# Mutating a minibinder against bacterial inorganic pyrophosphatase

The target was a bacterial inorganic pyrophosphatase, the enzyme that hydrolyzes pyrophosphate to phosphate. Its binding site consisted mostly of loops rich in glycine and charged residues, along with an alanine-rich helix face and a few charged strand residues.

Target sequence: MHLVKTVLAASLFLSAAAQAHNVLDFPQPENNPQEFYAVTEIPTGGIIKYETDAKTGFIIADRFQSMPVAYPANYGSLTQSLAGDGDPLDVVFYTRAPMAPGTLIKLRAIGVLKMIDGGEKDDKIIAVPASKIDPTYDDIKNISDLPHIEQERLQAFFRVYKQLPDGRKKVELNGFNDADAAKQEIKQAWDAWKAKNPQ

Starting binder, 80 residues: SPASESDLKAYILILAMRGYLKKDKDGIYYYNKDKNPDNIMDDDPDNRKKKEKVKEMLRALKQALGLGPDDDDDLKVKIQ

Predicted structure:
Amino acid sequence: MHLVKTVLAASLFLSAAAQAHNVLDFPQPENNPQEFYAVTEIPTGGIIKYETDAKTGFIIADRFQSMPVAYPANYGSLTQSLAGDGDPLDVVFYTRAPMAPGTLIKLRAIGVLKMIDGGEKDDKIIAVPASKIDPTYDDIKNISDLPHIEQERLQAFFRVYKQLPDGRKKVELNGFNDADAAKQEIKQAWDAWKAKNPQ
Amino acid sequence: SPASESDLKAYILILAMRGYLKKDKDGIYYYNKDKNPDNIMDDDPDNRKKKEKVKEMLRALKQALGLGPDDDDDLKVKIQ
């Protein structure tokens, strides 16, 4: 009787693990949005638009950048998040070395870039590693603590990165909001995901 | 197949975050007449996917409410 109960419990855990293979479903920490997980898609300096396939969680090469500009930081998607048309919430995050595509990392938001692309809200969370991962960024609490030229590089990149082919409408940038605004967007995206995926 | 109840709840929240729905004082979500998904540019693959997904969410919500494709002004819904 005890052995049968133990086997059933082990089988249940194995079944749960099999169902949790999609990296986009990786659980957020209890203190989200103070700290949160994202999957890395595009390493800093990258020109390949890697995407996480929503159905499988695999990283795929969607396309190459049309413009001759490289990503100024790493780019990825928050796990357990739904923003916009059902896509995960986007994040740009700084690290001392390029992150490998497919890698989960715990982050801390410092701001949000307000962006309109194709007439639609396309905001980008701006983040740094959580202190336990790398304390290098501990003194950067808000986007205003980021060196001004880095703020300008972020905006310059997103203003132009999709400007080919000819006739493409320009991306509209409306500046940055602070870390508290970013956390509100992260919580909203998490709430939408939980609404779609009730326990 | 038709959208589930959990899908429709997520669609309401997503559409509100994007400004396609507004929320009144009584918690009723209603269509924002200042937004039209046909105005989403389809000038690259990302924007084309976004346009298609926004249209499908609105279509699914209207269908669940018994509304036709042109009945935006009648779209009113509350999350219970």

All structures were modeled, and every outcome is a prediction from the computed interface, not a measurement. Each mutant was made from and compared with the best design so far, called the reference. Mutated residues always belong to the binder.

## Tyrosine in place of Arg18 and Asp43, isoleucine in place of Lys50

Arg18, in the first helix, touched target Gly84 and Lys121. Loop residue Asp43 formed a salt bridge with target Arg168, and Lys50, in the second helix, lay against target Glu120.

The predicted effect was strongly negative. No reliable bound arrangement emerged, so the loss could not be traced to a particular mutation.

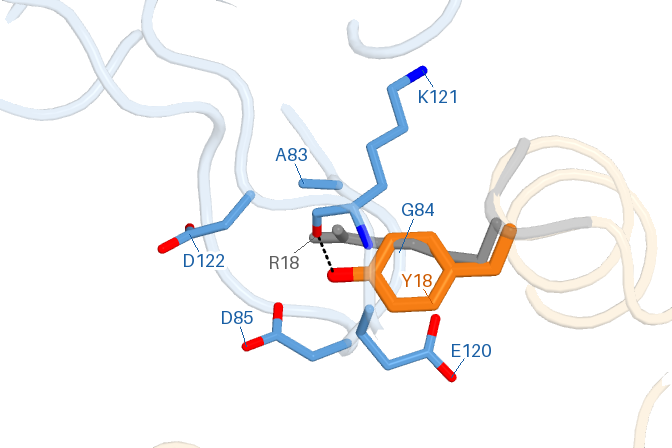
Tyrosine (orange) in place of Arg18 (gray), with target residues including Gly84, Glu120 and Lys121 in blue. Throughout, dashed lines are the polar contacts of just the one model drawn; the text goes by what most predictions agree on, which may be fewer bonds.

## Valine in place of Ala10

Ala10, in the first helix, rested against target Lys196. Valine was predicted to impair binding severely, and the complex could not be modeled with confidence. A branched side chain may have been too bulky so close to the target helix.

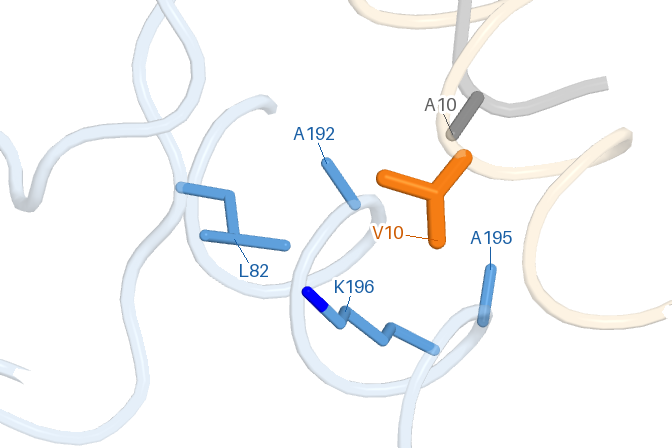
Valine in place of Ala10, with target Leu82, Ala192, Ala195 and Lys196.

## Glycine in place of Val54

Val54, in the second helix, only grazed target Glu120. The predicted effect of glycine was negative. It brushed target Asp85, while binder Arg18 gained a salt bridge with target Glu120. The contacts did not explain the loss, though glycine may have loosened the helix.

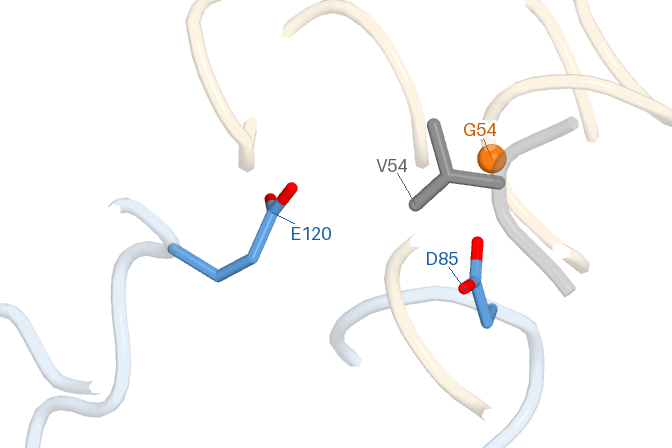
Glycine in place of Val54, with target Asp85 and Glu120.

## Arginine in place of Tyr11, alanine in place of Ile40, histidine in place of Lys49

Tyr11, in the first helix, had no lasting target contact, whereas loop residue Ile40 leaned on target Glu120. Binder Lys49, in the second helix, skimmed target Glu51, Asp62 and Asp85.

This mutant was predicted to impair binding greatly and gave no dependable complex. Lost packing at position 40 was one possible cause, but was never tested alone.

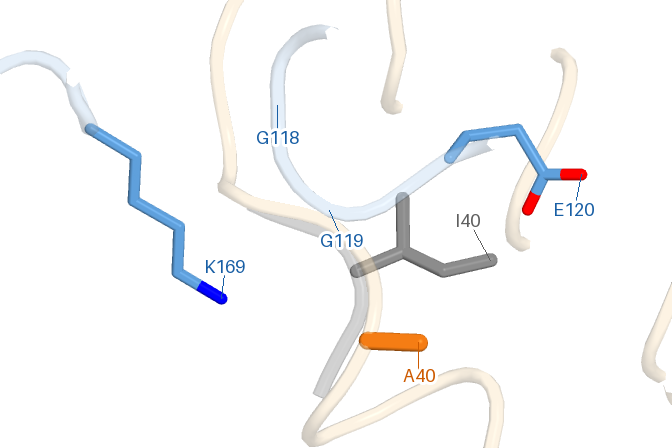
Alanine in place of Ile40, with target Gly118, Gly119, Glu120 and Lys169.

## Tryptophan in place of Met17, asparagine in place of Lys35, glutamine in place of Asp44

Met17, in the first helix, contacted target Gln188. Among the loop residues, Lys35 paired with target Glu120, and Asp44 with target Lys162 and Arg168.

The predicted effect was sharply negative, and the binder's placement became uncertain. Tryptophan's bulk or the removal of paired charges could have been responsible.

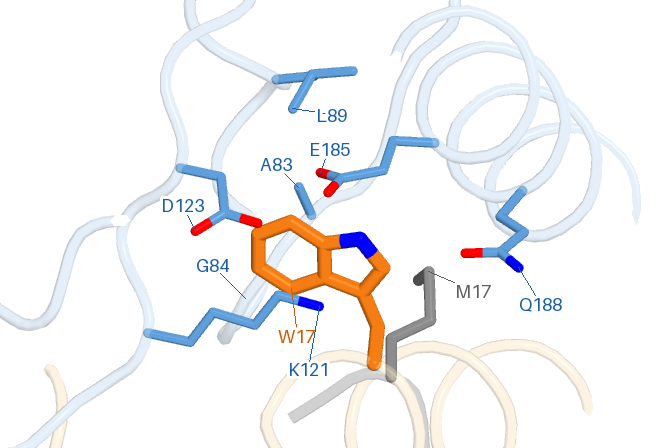
Tryptophan in place of Met17, with target residues including Ala83, Gly84 and Gln188.

## Lysine in place of Ile14

Ile14, in the first helix, sat against target Leu82 and Gly84. Lysine was predicted to impair binding heavily. No trustworthy complex resulted, perhaps because this spot needed nonpolar packing despite the acidic residues nearby.

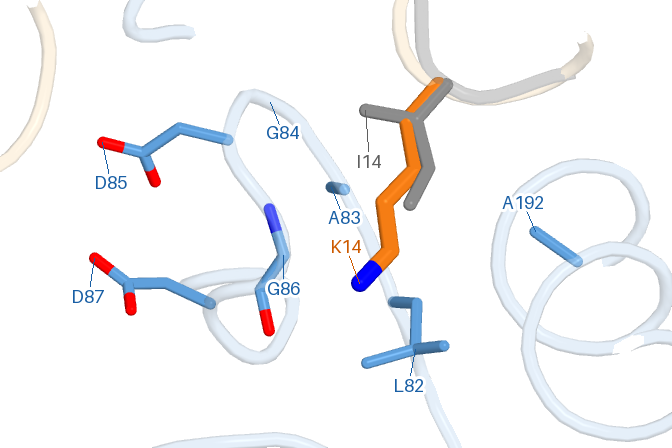
Lysine in place of Ile14, overlaid on the reference's pose, with target residues including Leu82, Gly84 and Asp85.

## Leucine in place of Lys49

Binder Lys49 had only glancing contact with target Glu51, Asp62 and Asp85. The predicted effect of leucine was neutral, so the reference stayed. Leucine just reached target Asp85, and the result suggested that the lysine's charge had contributed little in this design.

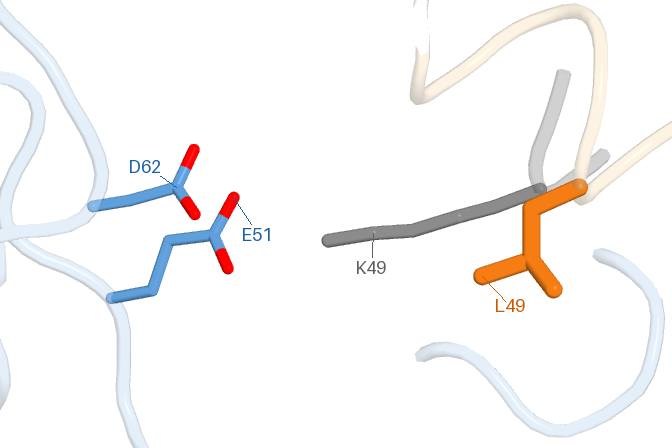
Leucine in place of binder Lys49, with target Glu51 and Asp62.

## Isoleucine in place of Leu13

Leu13, in the first helix, met the target helix at Ala192. Its isomer was predicted to impair binding. That contact survived, so the cost may have come from isoleucine's branching next to the backbone, which suits helices less well.

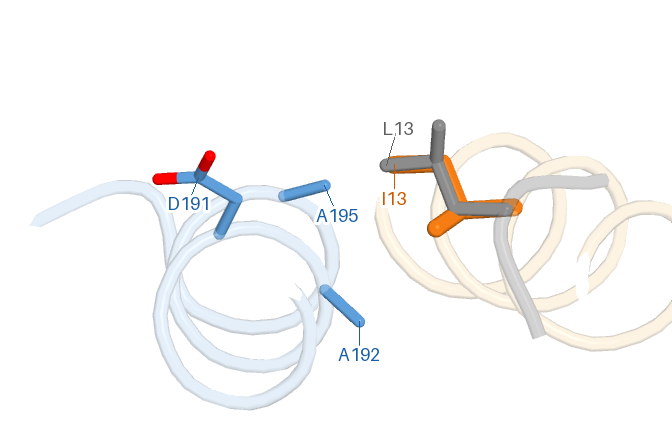
Isoleucine in place of Leu13, with target Asp191, Ala192 and Ala195.

## Glycine in place of Ala10, aspartate in place of Tyr20, threonine in place of Val54

Ala10 touched target Lys196. Loop residue Tyr20 hydrogen-bonded to target Glu120, which Val54 scarcely reached.

Predicted binding was essentially unchanged, and the mutant was not kept. Gly10 only skimmed the target helix, and Asp20 and Thr54 made no persistent target contacts. New packing elsewhere, including binder Tyr11 against target Lys196, may have compensated.

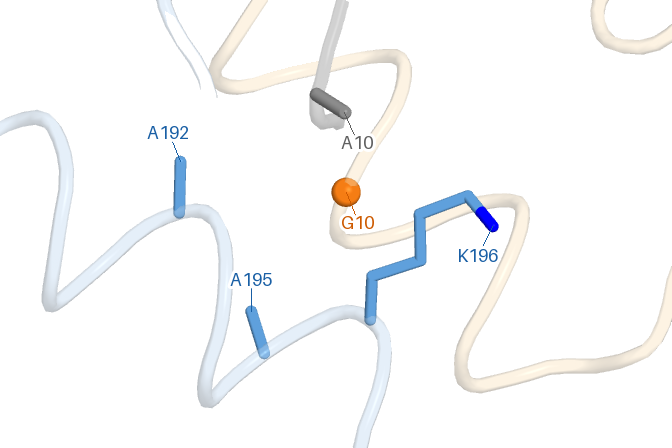
Glycine in place of Ala10, with target Ala192, Ala195 and Lys196.

## Phenylalanine in place of Ile14

Ile14 fitted against the target loop at Leu82 and Gly84. With phenylalanine, the predicted effect was very negative, and no convincing binding mode was found. Since lysine had also fared badly, the position probably depended on isoleucine's size and shape, beyond hydrophobicity alone.

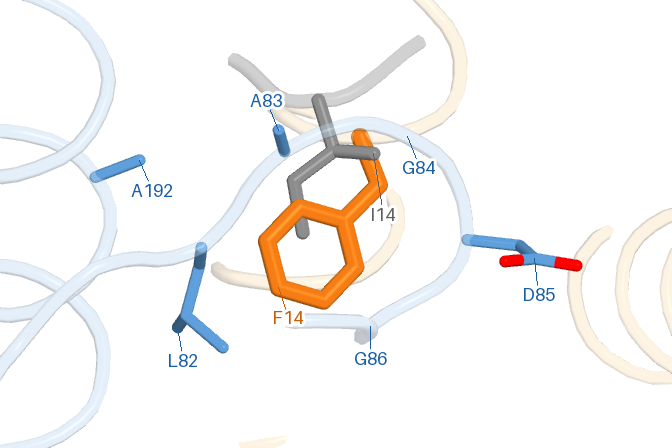
Phenylalanine in place of Ile14, with target residues including Leu82, Gly84 and Gly86.

## Threonine in place of Val54

Val54, at the fringe of target Glu120, was now the only residue changed. Threonine was predicted to improve binding, and this mutant became the reference.

Thr54 had no stable target contact. Binder Arg18 gained a salt bridge with target Glu120, but that had also appeared with glycine here, making it a weak explanation. Perhaps threonine kept valine's shape while better suiting polar surroundings. Its benefit also suggested that Gly10 and Asp20 had together carried a cost.

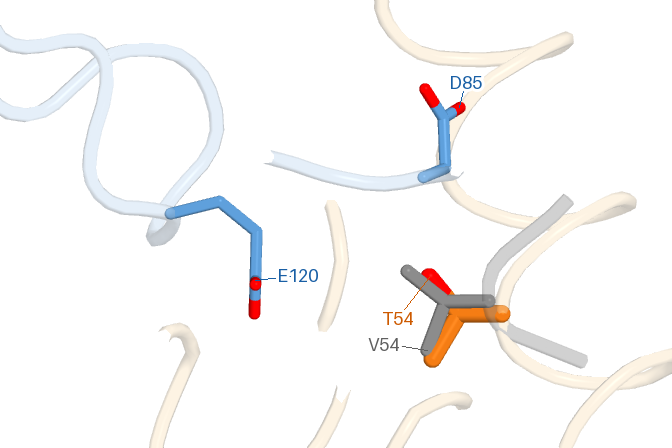
Threonine in place of Val54, with target Asp85 and Glu120.

## Isoleucine in place of Leu13, alongside Thr54

Leu13 still touched target Ala192 in the new reference. The predicted effect of isoleucine was again negative. The contact again persisted, supporting the idea that side-chain shape mattered.

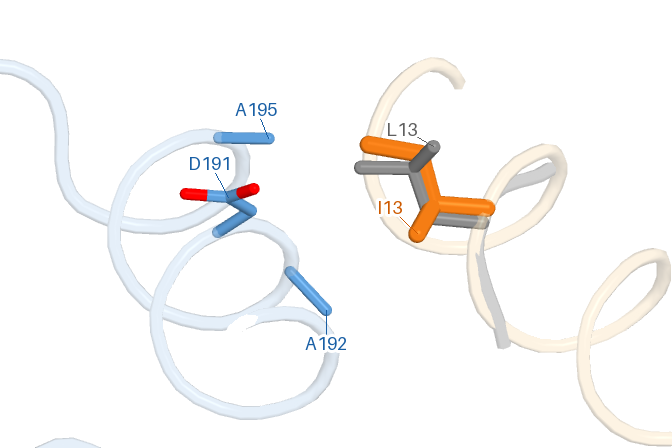
Isoleucine in place of Leu13, shown with target Asp191, Ala192 and Ala195.

## Glutamine in place of Ile40, tyrosine in place of Asp43, histidine in place of Asn47

Ile40 lay against target Glu120, and Asp43 paired with target Arg168. Asn47, in the second helix, hydrogen-bonded to target Asp117.

The combination was predicted to impair binding drastically and yielded no credible complex. Both mutants containing Tyr43 had now fared badly, although neither isolated it.

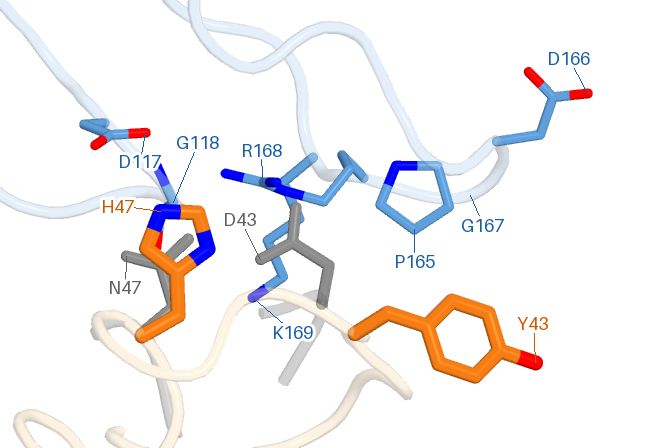
Histidine in place of Asn47 and tyrosine in place of Asp43, with target residues including Asp117, Arg168 and Lys169.

## Glutamate in place of Gly19, serine in place of Met41, arginine in place of Asn47

Loop residue Gly19 had no regular target partner. Met41, also in a loop, touched target Gly118 and Lys169, with a backbone-to-backbone hydrogen bond to the former. Asn47 hydrogen-bonded to target Asp117.

The predicted effect was strongly positive, and all three mutations entered the reference. Arg47 formed a salt bridge with target Asp117, lay against Gly118 and hydrogen-bonded to the Lys169 backbone, despite approaching the target's positive Lys162. Binder Asp43 gained hydrogen bonds to target Arg168 and Lys169. Ser41 kept methionine's contacts, and Glu19 made no lasting ones. Arginine's reach and charge offered the likeliest explanation, but its contribution was not isolated.

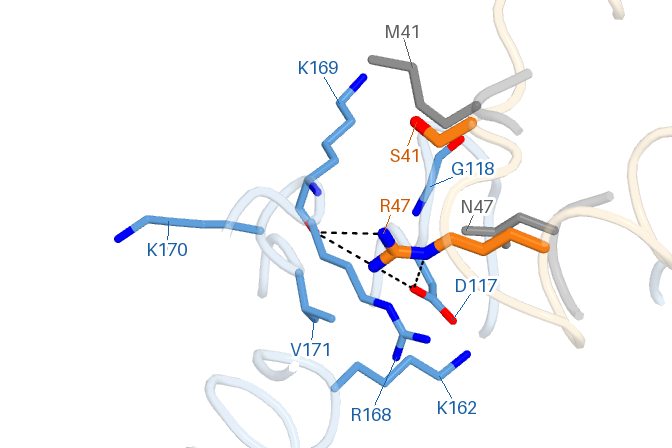
Arginine in place of Asn47 and serine in place of Met41, with target residues including Asp117, Gly118, Lys162 and Lys169.

## Phenylalanine in place of Leu13

Leu13 remained against target Ala192. Phenylalanine was predicted to impair binding severely, even though it reached target Ala195 as well. Together with the isoleucine results, this suggested a surface closely matched to leucine's shape.

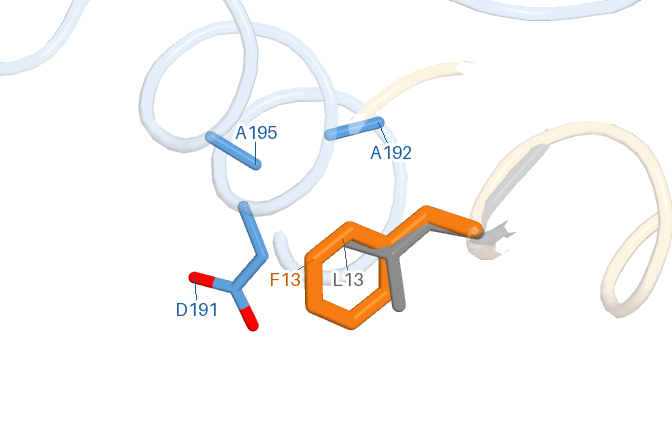
Phenylalanine in place of Leu13, with target Asp191, Ala192 and Ala195.

## Methionine in place of Ser41, histidine in place of Lys50, serine in place of Met57

Ser41 contacted target Gly118 and Lys169. Lys50 touched target Asp85 and Glu120 and paired with Asp122, while Met57, further along the second helix, also met target Asp85.

The predicted effect was negative. Met41 preserved serine's contacts, but His50 retained only target Asp85, and Ser57 lost steady contact. Weaker engagement of the acidic loops was a plausible cause.

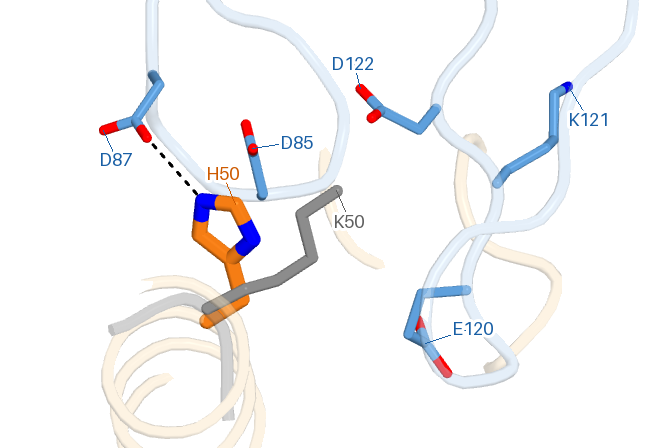
Histidine in place of Lys50, with target residues including Asp85, Glu120 and Asp122.

## Glutamine in place of Arg18

In this reference, Arg18 hydrogen-bonded to the backbone of target Gly84 and formed a salt bridge with Glu120. Glutamine was predicted to improve binding and was carried forward.

Gln18 nestled against target Gly84, Glu120 and Lys121, hydrogen-bonding to the Lys121 backbone. Binder Ile14 and Met17 gained packing on the target loop around Gly84, although binder Asp44 lost its salt bridge with target Arg168. The shorter side chain may have let the first helix settle more snugly.

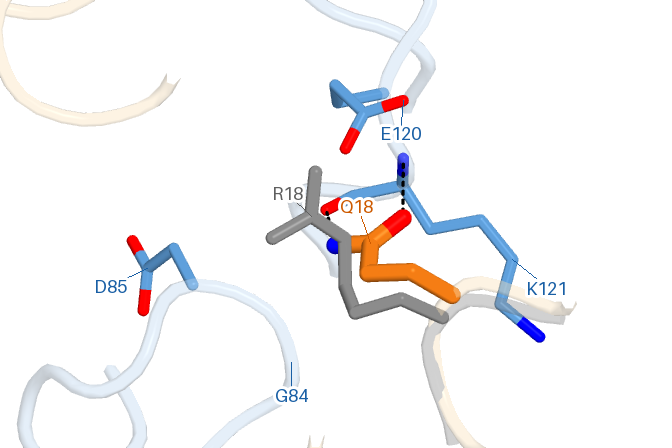
Glutamine in place of Arg18, with target Gly84, Asp85, Glu120 and Lys121.

## The design with Gln18, Glu19, Ser41, Arg47 and Thr54

This last reference was the best overall, and its five mutations together were predicted to improve binding greatly over the start. In its confidently modeled interface, binder Glu19 also paired with target Lys121.

Final sequence: SPASESDLKAYILILAMQEYLKKDKDGIYYYNKDKNPDNISDDDPDRRKKKEKTKEMLRALKQALGLGPDDDDDLKVKIQ

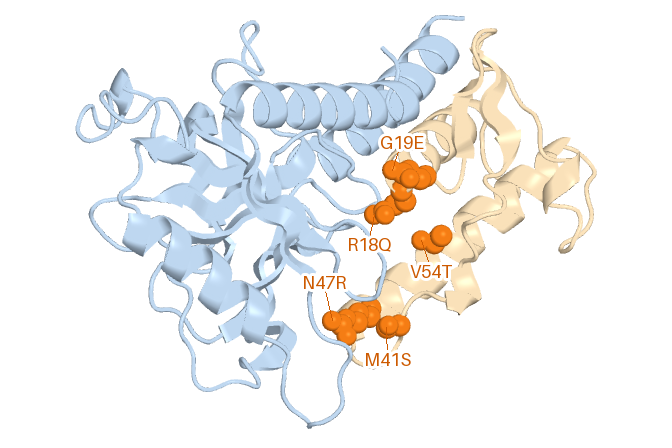
The whole final complex, with the target pale blue, the binder pale orange and side chains that differ from the start as orange spheres.

## What this target wants from a binder

On the binder's first helix, the predictions favored closely fitted nonpolar residues: alanine at 10 against target Lys196, leucine at 13 against Ala192, and isoleucine at 14 against Leu82 and Gly84. At 18, a hydrogen-bonding glutamine was preferred to arginine.

Elsewhere, they favored matched charges and backbone hydrogen bonds, although the evidence came largely from combined mutations. Binder Arg47 engaged target Asp117, binder Ser41 met target Gly118, and binder Asp43 and Asp44 faced target Arg168 and Lys162. Binder Lys35 and Lys50 lay by the acidic loops. Binder Asp46 paired with target Lys49, Arg63 and Lys162 but was never varied. At the interface's edge, threonine was favored at 54.

The predictions argued against valine at 10, isoleucine or phenylalanine at 13, lysine or phenylalanine at 14, and glycine at 54, and more tentatively against removing the acids at 43 and 44.